The target is a zinc-ribbon domain-containing protein from Methanosphaera cuniculi, or possibly one domain of it.

Target sequence: MKCPKCQTENKENVTQCKKCGTKLIIESPKNKYYALGISIVLGFFTLCGAGQLYLNQFKRAAIEIIIGLVSYGLTLLGGYVSEIFNLLLVIWYIYTCYDTYKCAEAINEDKPLPKLLGTNIQ

Starting minibinder: MKVKYADDEETYEEYLRQEELQEELMKLVFEFGGIHGFFIILHDLHNGKKHGGFFARFFRVLFL

Here is the predicted structure of the unmutated complex.
Amino acid sequence: MKCPKCQTENKENVTQCKKCGTKLIIESPKNKYYALGISIVLGFFTLCGAGQLYLNQFKRAAIEIIIGLVSYGLTLLGGYVSEIFNLLLVIWYIYTCYDTYKCAEAINEDKPLPKLLGTNIQ
Amino acid sequence: MKVKYADDEETYEEYLRQEELQEELMKLVFEFGGIHGFFIILHDLHNGKKHGGFFARFFRVLFL
């Protein structure tokens, strides 16, 4: 690989350029399907948006997971409240899976993250 | 694959800290998910809901 500062050829996995001494950070592309898969699997257990952790989007992941957990807690109350929040939880699950996929695309294309519920997170 | 450089030690240490945090949080979330899923199943069994539990929430919404 080439050092992005001095363009000196270095071995793979080195942490420092042998010529200019700058620290090297190697960023692999995130797999958008792997992020989606994590959100699908863990969202089934009400941890909605967990794939955002794979994407290093810790704040966004926390918001999505917390809303999912609160919604699940509200489904335990019974009556019309339970039915309404069960529907909302499934909608939130689908939305957060989609959001995880779009965030992965944005990160890989070096674009700004899409808005979460019309707000910019991060 | 992208190769970037860190101009100072603090930036590089922050990068390493974030990678460690991601790995630890992923482990914690998968472990919590397993424990949480187990308690969801136990809650459904305790309340005697044969078709109102874990999987039914998706099928009721998807097929209603």

All structures and binding outcomes here are computed predictions, untested by experiment.

Round 1 makes the substitution V61T, and the result is a better predicted binder. In the binder's second helix, Val61 packs against target Leu87 and Val90. Threonine keeps that branched shape and those contacts, while its hydroxyl adds a hydrogen bond to target Asn86. This plausibly explains the gain, although binder Gln22 loses a hydrogen bond elsewhere. The variant becomes the working design.

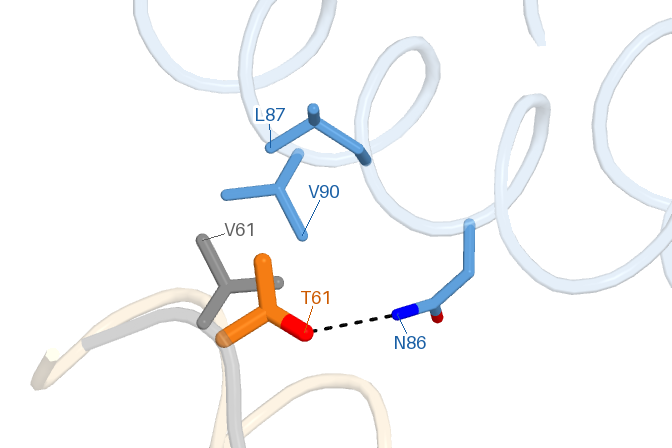
V61T beside target Asn86, Leu87 and Val90, with the old side chain gray, the new one orange and target residues blue. The close-ups each come from a single predicted structure, whose polar contacts are dashed; the discussion ignores those that don't recur across predictions.

Round 2 combines Y5H, F30E, G37V and F58L, and predicted affinity is far lower. The model cannot place this variant reliably, so only the old contacts offer clues. Binder Phe30 rests on target Leu42, and binder Phe58 on target Phe44, Leu89, Val90 and Tyr93. A charge at the first site or a smaller side chain at the second could spoil hydrophobic packing, but neither is tested alone. All four substitutions are dropped.

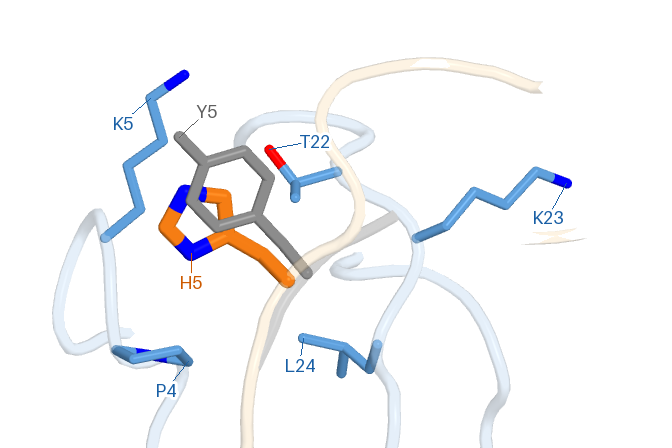
Y5H near target Pro4, Lys5, Thr22, Lys23 and Leu24.

With H43N in round 3, the prediction is essentially unchanged. His43, in the binder's first helix, leans on target Leu76, whereas the smaller asparagine only grazes Leu76 and Tyr72. The histidine's packing seems to contribute little, and the working design stays as it is.

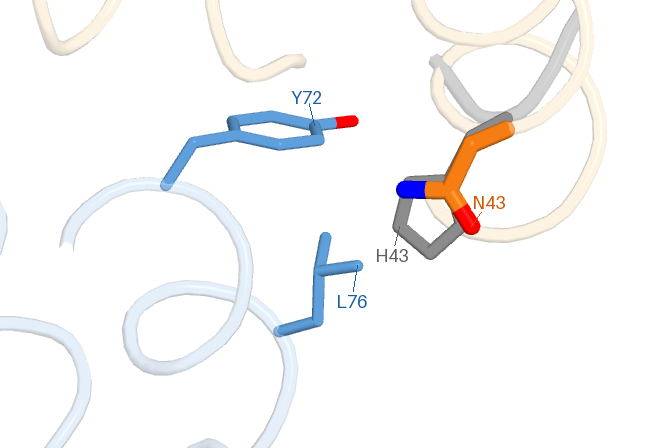
H43N with target Tyr72 and Leu76.

Round 4 brings K2R, K4R and F59L, which together come out ahead in the prediction. Positions 2 and 4 lie on the binder's strand, whose backbone pairs with target Ile25 and Glu27. Arg2 keeps the lysine's salt bridge to target Asp110 and adds one to Glu27. Arg4 keeps its bridge to Glu27 and also packs on Ile25. In the second helix, Leu59 touches target Phe44 as the phenylalanine did. Arginine's broad, charged tip may suit this acidic patch, but the credit belongs to the set, and all three are kept.

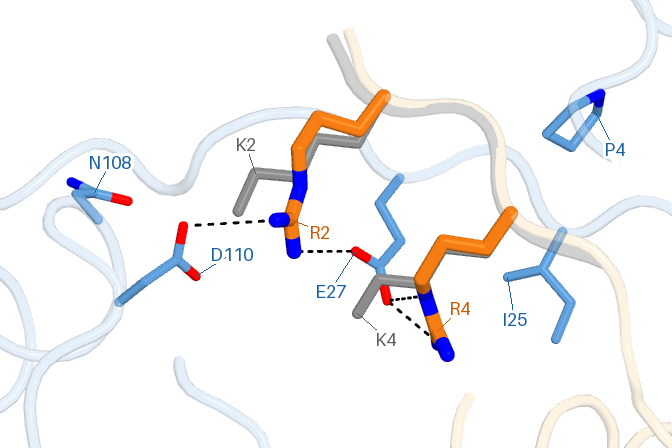
K4R and K2R among target Pro4, Ile25, Glu27, Asn108 and Asp110.

Round 5 tries R4N, Y15L, E19Y and R57V. By the model, this variant is much less likely to bind, and it has no dependable pose. Asparagine cannot replace the salt bridge from binder Arg4 to target Glu27. Leucine lacks the hydroxyl with which binder Tyr15 can bond to the backbone of target Ile26, and binder Glu19 had a hydrogen bond to target Asn56. These losses may add up, and the set is discarded.

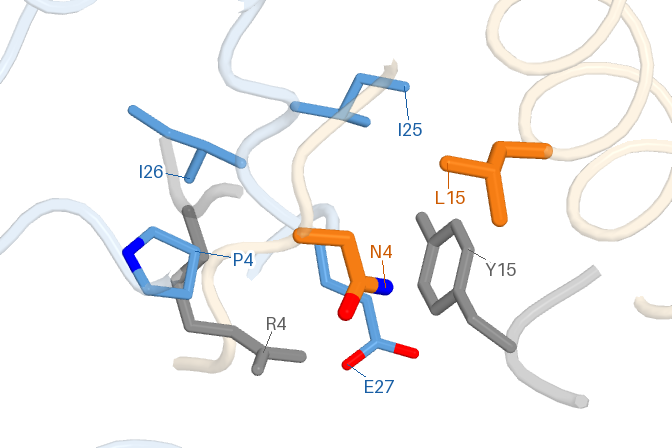
R4N and Y15L near target Pro4, Ile25, Ile26 and Glu27.

In round 6, R2N, R4H, Q22D and F58Y give a far poorer predicted binder, again without a trustworthy pose. Both arginines facing the target's acidic patch are gone. Aspartate puts a charge where binder Gln22 packed against target Tyr54, Asn56 and Phe58, and tyrosine brings a hydroxyl to the hydrophobic site of the binder's own Phe58. Any of these could be costly, and none is retained.

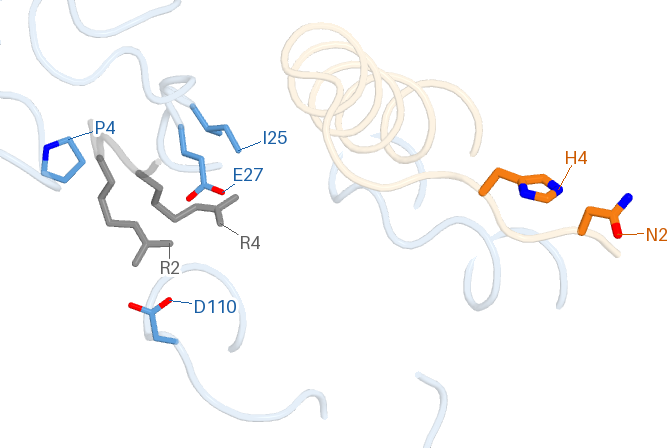
R2N and R4H, with the variant laid onto the earlier design's pose, near target Pro4, Ile25, Glu27 and Asp110.

Round 7 tests L25M, and predicted affinity holds about level. From the binder's first helix, either side chain packs against target Leu53 and Phe58. Methionine appears to be an equivalent hydrophobic filler, so leucine stays.

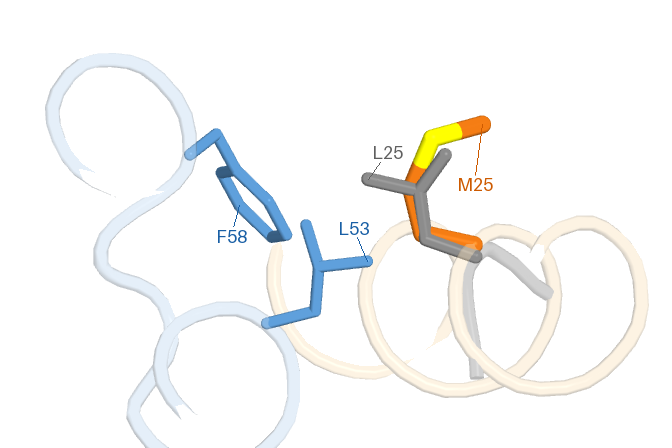
L25M against target Leu53 and Phe58.

The substitution in round 8 is M1Q, which makes the design more likely to bind, by the model. At the binder's N-terminus, glutamine lies against target Ile26 just as methionine did. Farther away, binder His36 regains a hydrogen bond to the backbone of target Phe45, while binder Tyr15 loses its bond to Ile26. The contacts do not clearly explain the gain. Gln1 joins the working design.

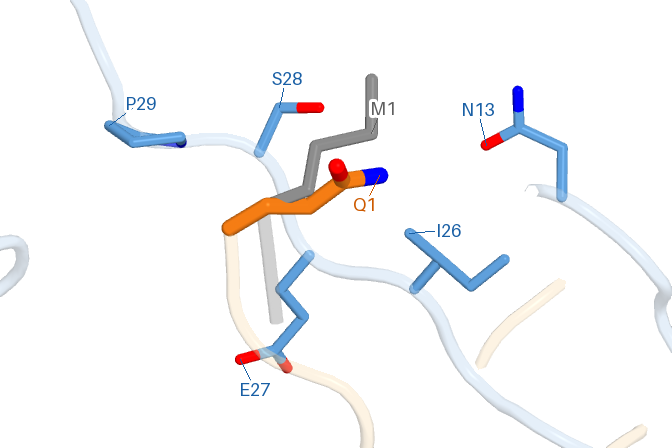
M1Q with target Asn13, Ile26, Glu27, Ser28 and Pro29.

Round 9 reverses a charge with K50E and comes out even in the prediction. Neither residue in this binder loop makes lasting contact with the target, which probably explains the indifference. Lys50 remains.

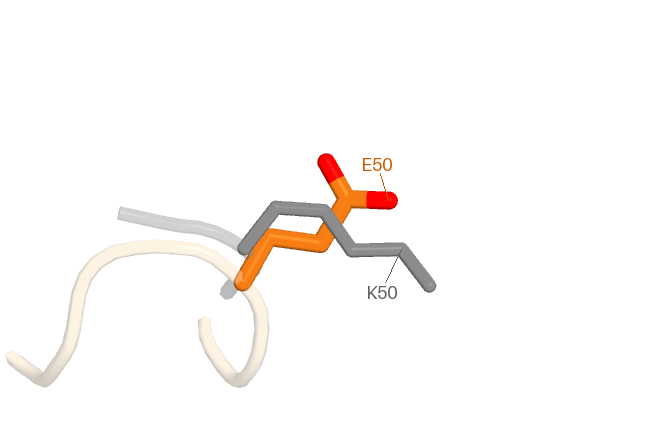
K50E, with no target residue close enough to be drawn.

L25M returns in round 10, now alongside Gln1, and is about as good a predicted binder as the working design. Methionine again covers target Leu53 and Phe58, and it is not adopted.

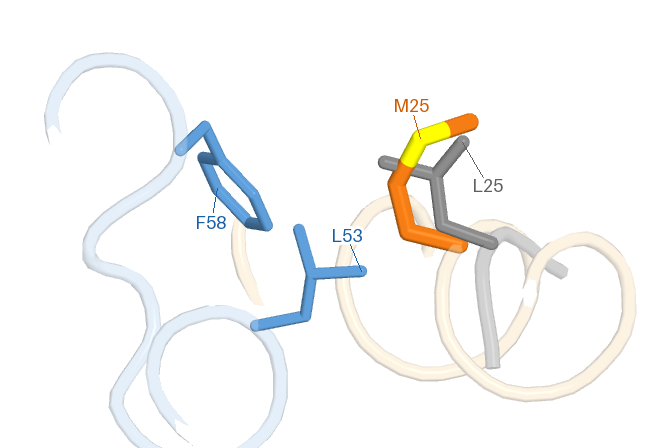
L25M beside target Leu53 and Phe58.

Round 11 introduces Y5A, E23P, G37A and F55M, and predicted affinity is higher. On the binder's strand, alanine gives up most of the tyrosine's packing on target Pro4, Lys5 and Thr22. In the first helix, position 23 has no steady partner before or after, while Ala37 packs on target Phe45, which glycine hardly reached. In the second helix, Met55 keeps contact with target Phe44 but lets go of Phe45.

The strand's contacts also shift: binder Arg4 gains a salt bridge to target Asp110, while binder Arg2 loses its own and gains a hydrogen bond to the backbone of target Asn108. Alanine's added packing and its preference for helices may help, but no substitution is isolated. All four enter the working design.

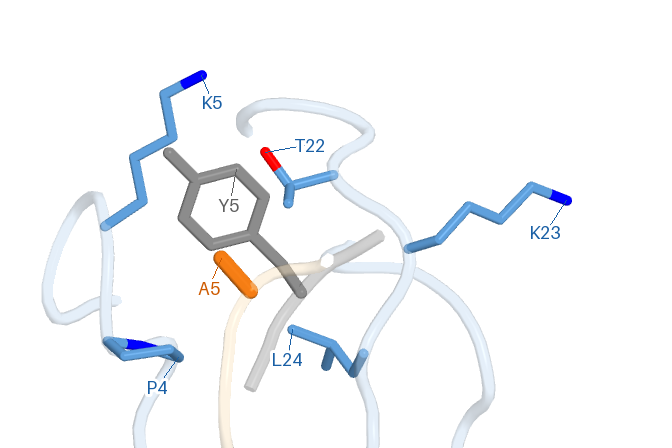
Y5A near target Pro4, Lys5, Thr22, Lys23 and Leu24.

Round 12 makes Q18R, which comes out behind in the prediction. Gln18, in the binder's first helix, packs on target Phe58. Arginine keeps this contact and adds a salt bridge to target Glu27 and a hydrogen bond to the backbone of target Asn56. Meanwhile, binder Arg2 rearranges its bonds around target Ile107 and Asn108, and binder Val3 leaves target Leu24. The new bonds may come at the strand's expense, so attractive local contacts need not improve the whole interface. Gln18 stays.

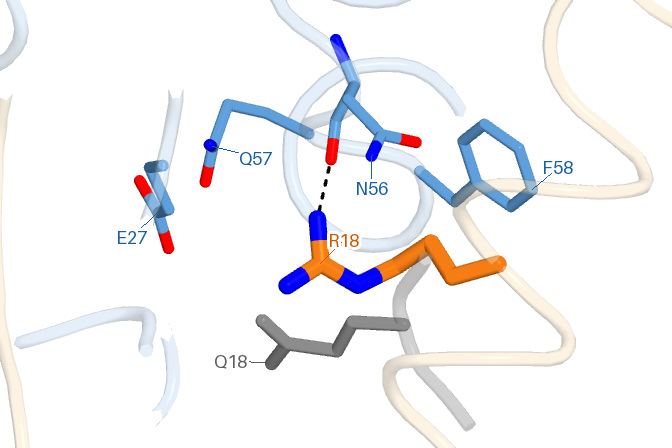
Q18R with target Glu27, Asn56, Gln57 and Phe58.

Round 13 changes the first helix with Y12F, M26I and A37S, producing a poorer predicted binder. Phe12 keeps the contact with target Lys23 and adds Thr15, and Ser37 still meets target Phe45. The clearest loss is at binder position 26, where methionine reaches target Ile38, Leu53 and Tyr54 but the shorter, branched isoleucine only brushes Leu53. That is a plausible cause, though unproven, and new hydrogen bonds from binder Gln22 do not rescue the set. It is dropped.

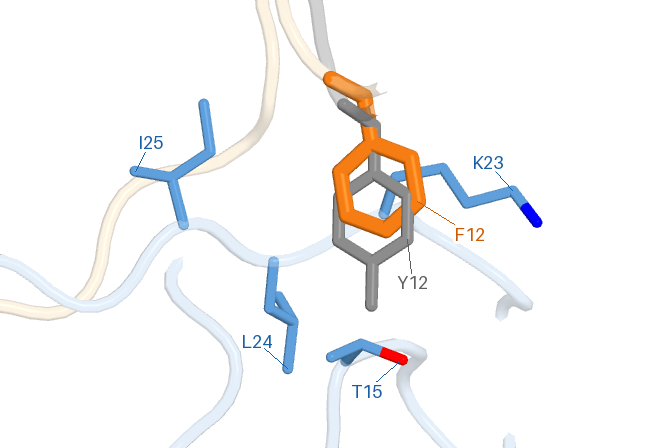
Y12F near target Thr15, Lys23, Leu24 and Ile25.

E19Q, in round 14, leaves predicted affinity about where it was. Binder Glu19 forms a hydrogen bond with target Asn56, which glutamine scarcely touches. That bond seems dispensable, but nothing is gained, so glutamate stays.

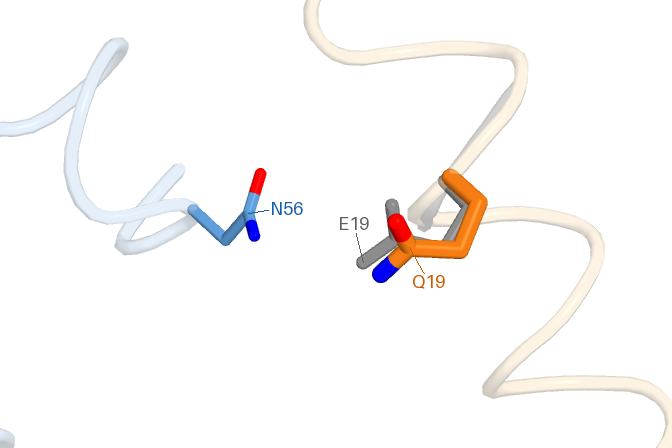
E19Q beside target Asn56.

Round 15 applies L25M to the current working design, and the prediction is again a tie. Packing on target Leu53 and Phe58 persists, supporting the view that either side chain serves here. Leucine is retained.

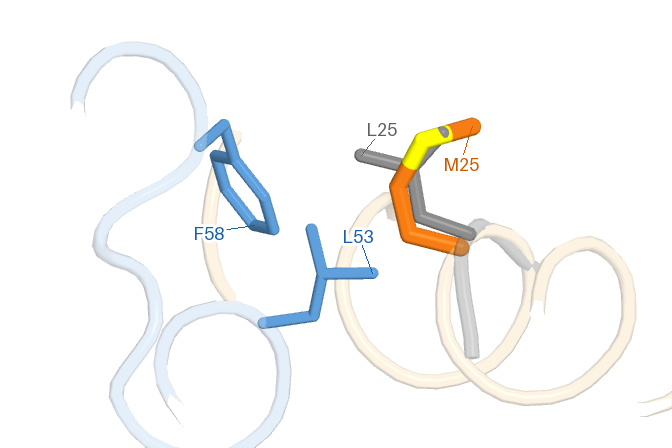
L25M next to target Leu53 and Phe58.

Round 16 groups Q18R, L25M and H43N, and the variant is about as likely to bind, by the model, as the working design. Binder Arg18 makes the same polar bonds as in round 12, with similar strand shifts. Met25 touches target Phe58 but no longer Leu53, and Asn43 skims target Tyr72 and Leu76. Q18R alone was unfavorable, so its effect seems to depend on context in a way the contacts do not explain. The set is not kept.

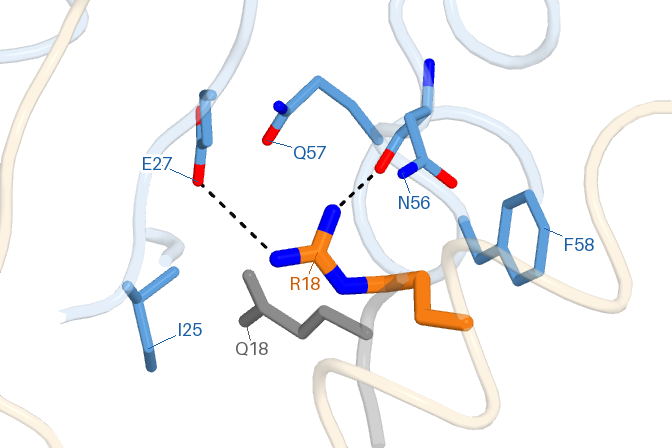
Q18R with target Ile25, Glu27, Asn56, Gln57 and Phe58.

Round 17 combines Q18R, E19P, A37M and F58W, and falls far behind in the prediction. Binder Arg18 now has no steady partner, and Pro19 trades the hydrogen bond to target Asn56 for packing on Ile25. Met37 still contacts target Phe45, while Trp58 keeps the phenylalanine's partners and adds a hydrogen bond to the backbone of target Phe44. Binder Arg4 loses its bridge to target Asp110. Proline may distort the first helix, or the bulkier residues may displace the binder. All four are rejected.

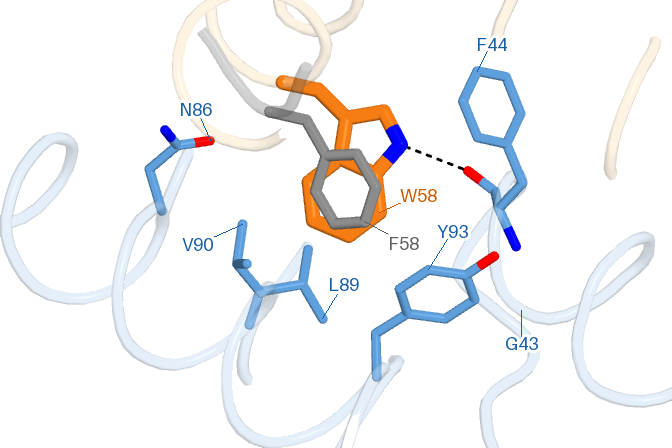
F58W among target Gly43, Phe44, Asn86, Leu89, Val90 and Tyr93.

The best design overall is the one from round 11, carrying M1Q, K2R, K4R, Y5A, E23P, G37A, F55M, F59L and V61T. It is a far better predicted binder than the start, and its modelled interface is confident.

Final sequence: QRVRAADDEETYEEYLRQEELQPELMKLVFEFGGIHAFFIILHDLHNGKKHGGFMARFLRTLFL

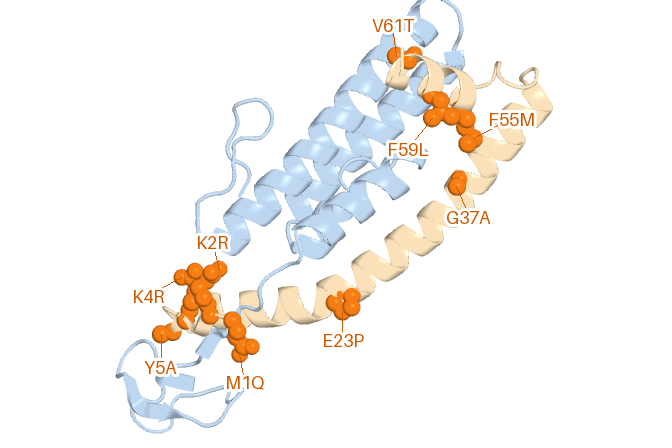
The whole final complex, with the target pale blue, the binder pale orange and side chains that differ from the start as orange spheres.

Against this target, the predictions favor a binder strand paired with target Lys23, Ile25 and Glu27, with arginines at binder positions 2 and 4 facing target Glu27 and Asp110. Along the first helix, they favor leucine or methionine at 25 against target Leu53 and Phe58, a long hydrophobic residue at 26, phenylalanine at 30 against target Ile38 and Leu42, and a small alanine at 37 against target Phe45. Binder His36 supplies hydrogen bonds to target Phe45 and Thr46 throughout much of this helix's contact region, though it is never varied. In the second helix, they favor Phe58 among target Phe44, Leu89, Val90 and Tyr93, and Thr61 bonding to target Asn86. Binder positions 43 and 50 tolerate the changes tried.

The predictions argue against adding Arg18 alone. They also disfavor removing the strand's positive charges, putting an acid at binder position 22 or 30, shortening Met26, or replacing the binder's Phe58, although each of these warnings rests on substitutions made in groups.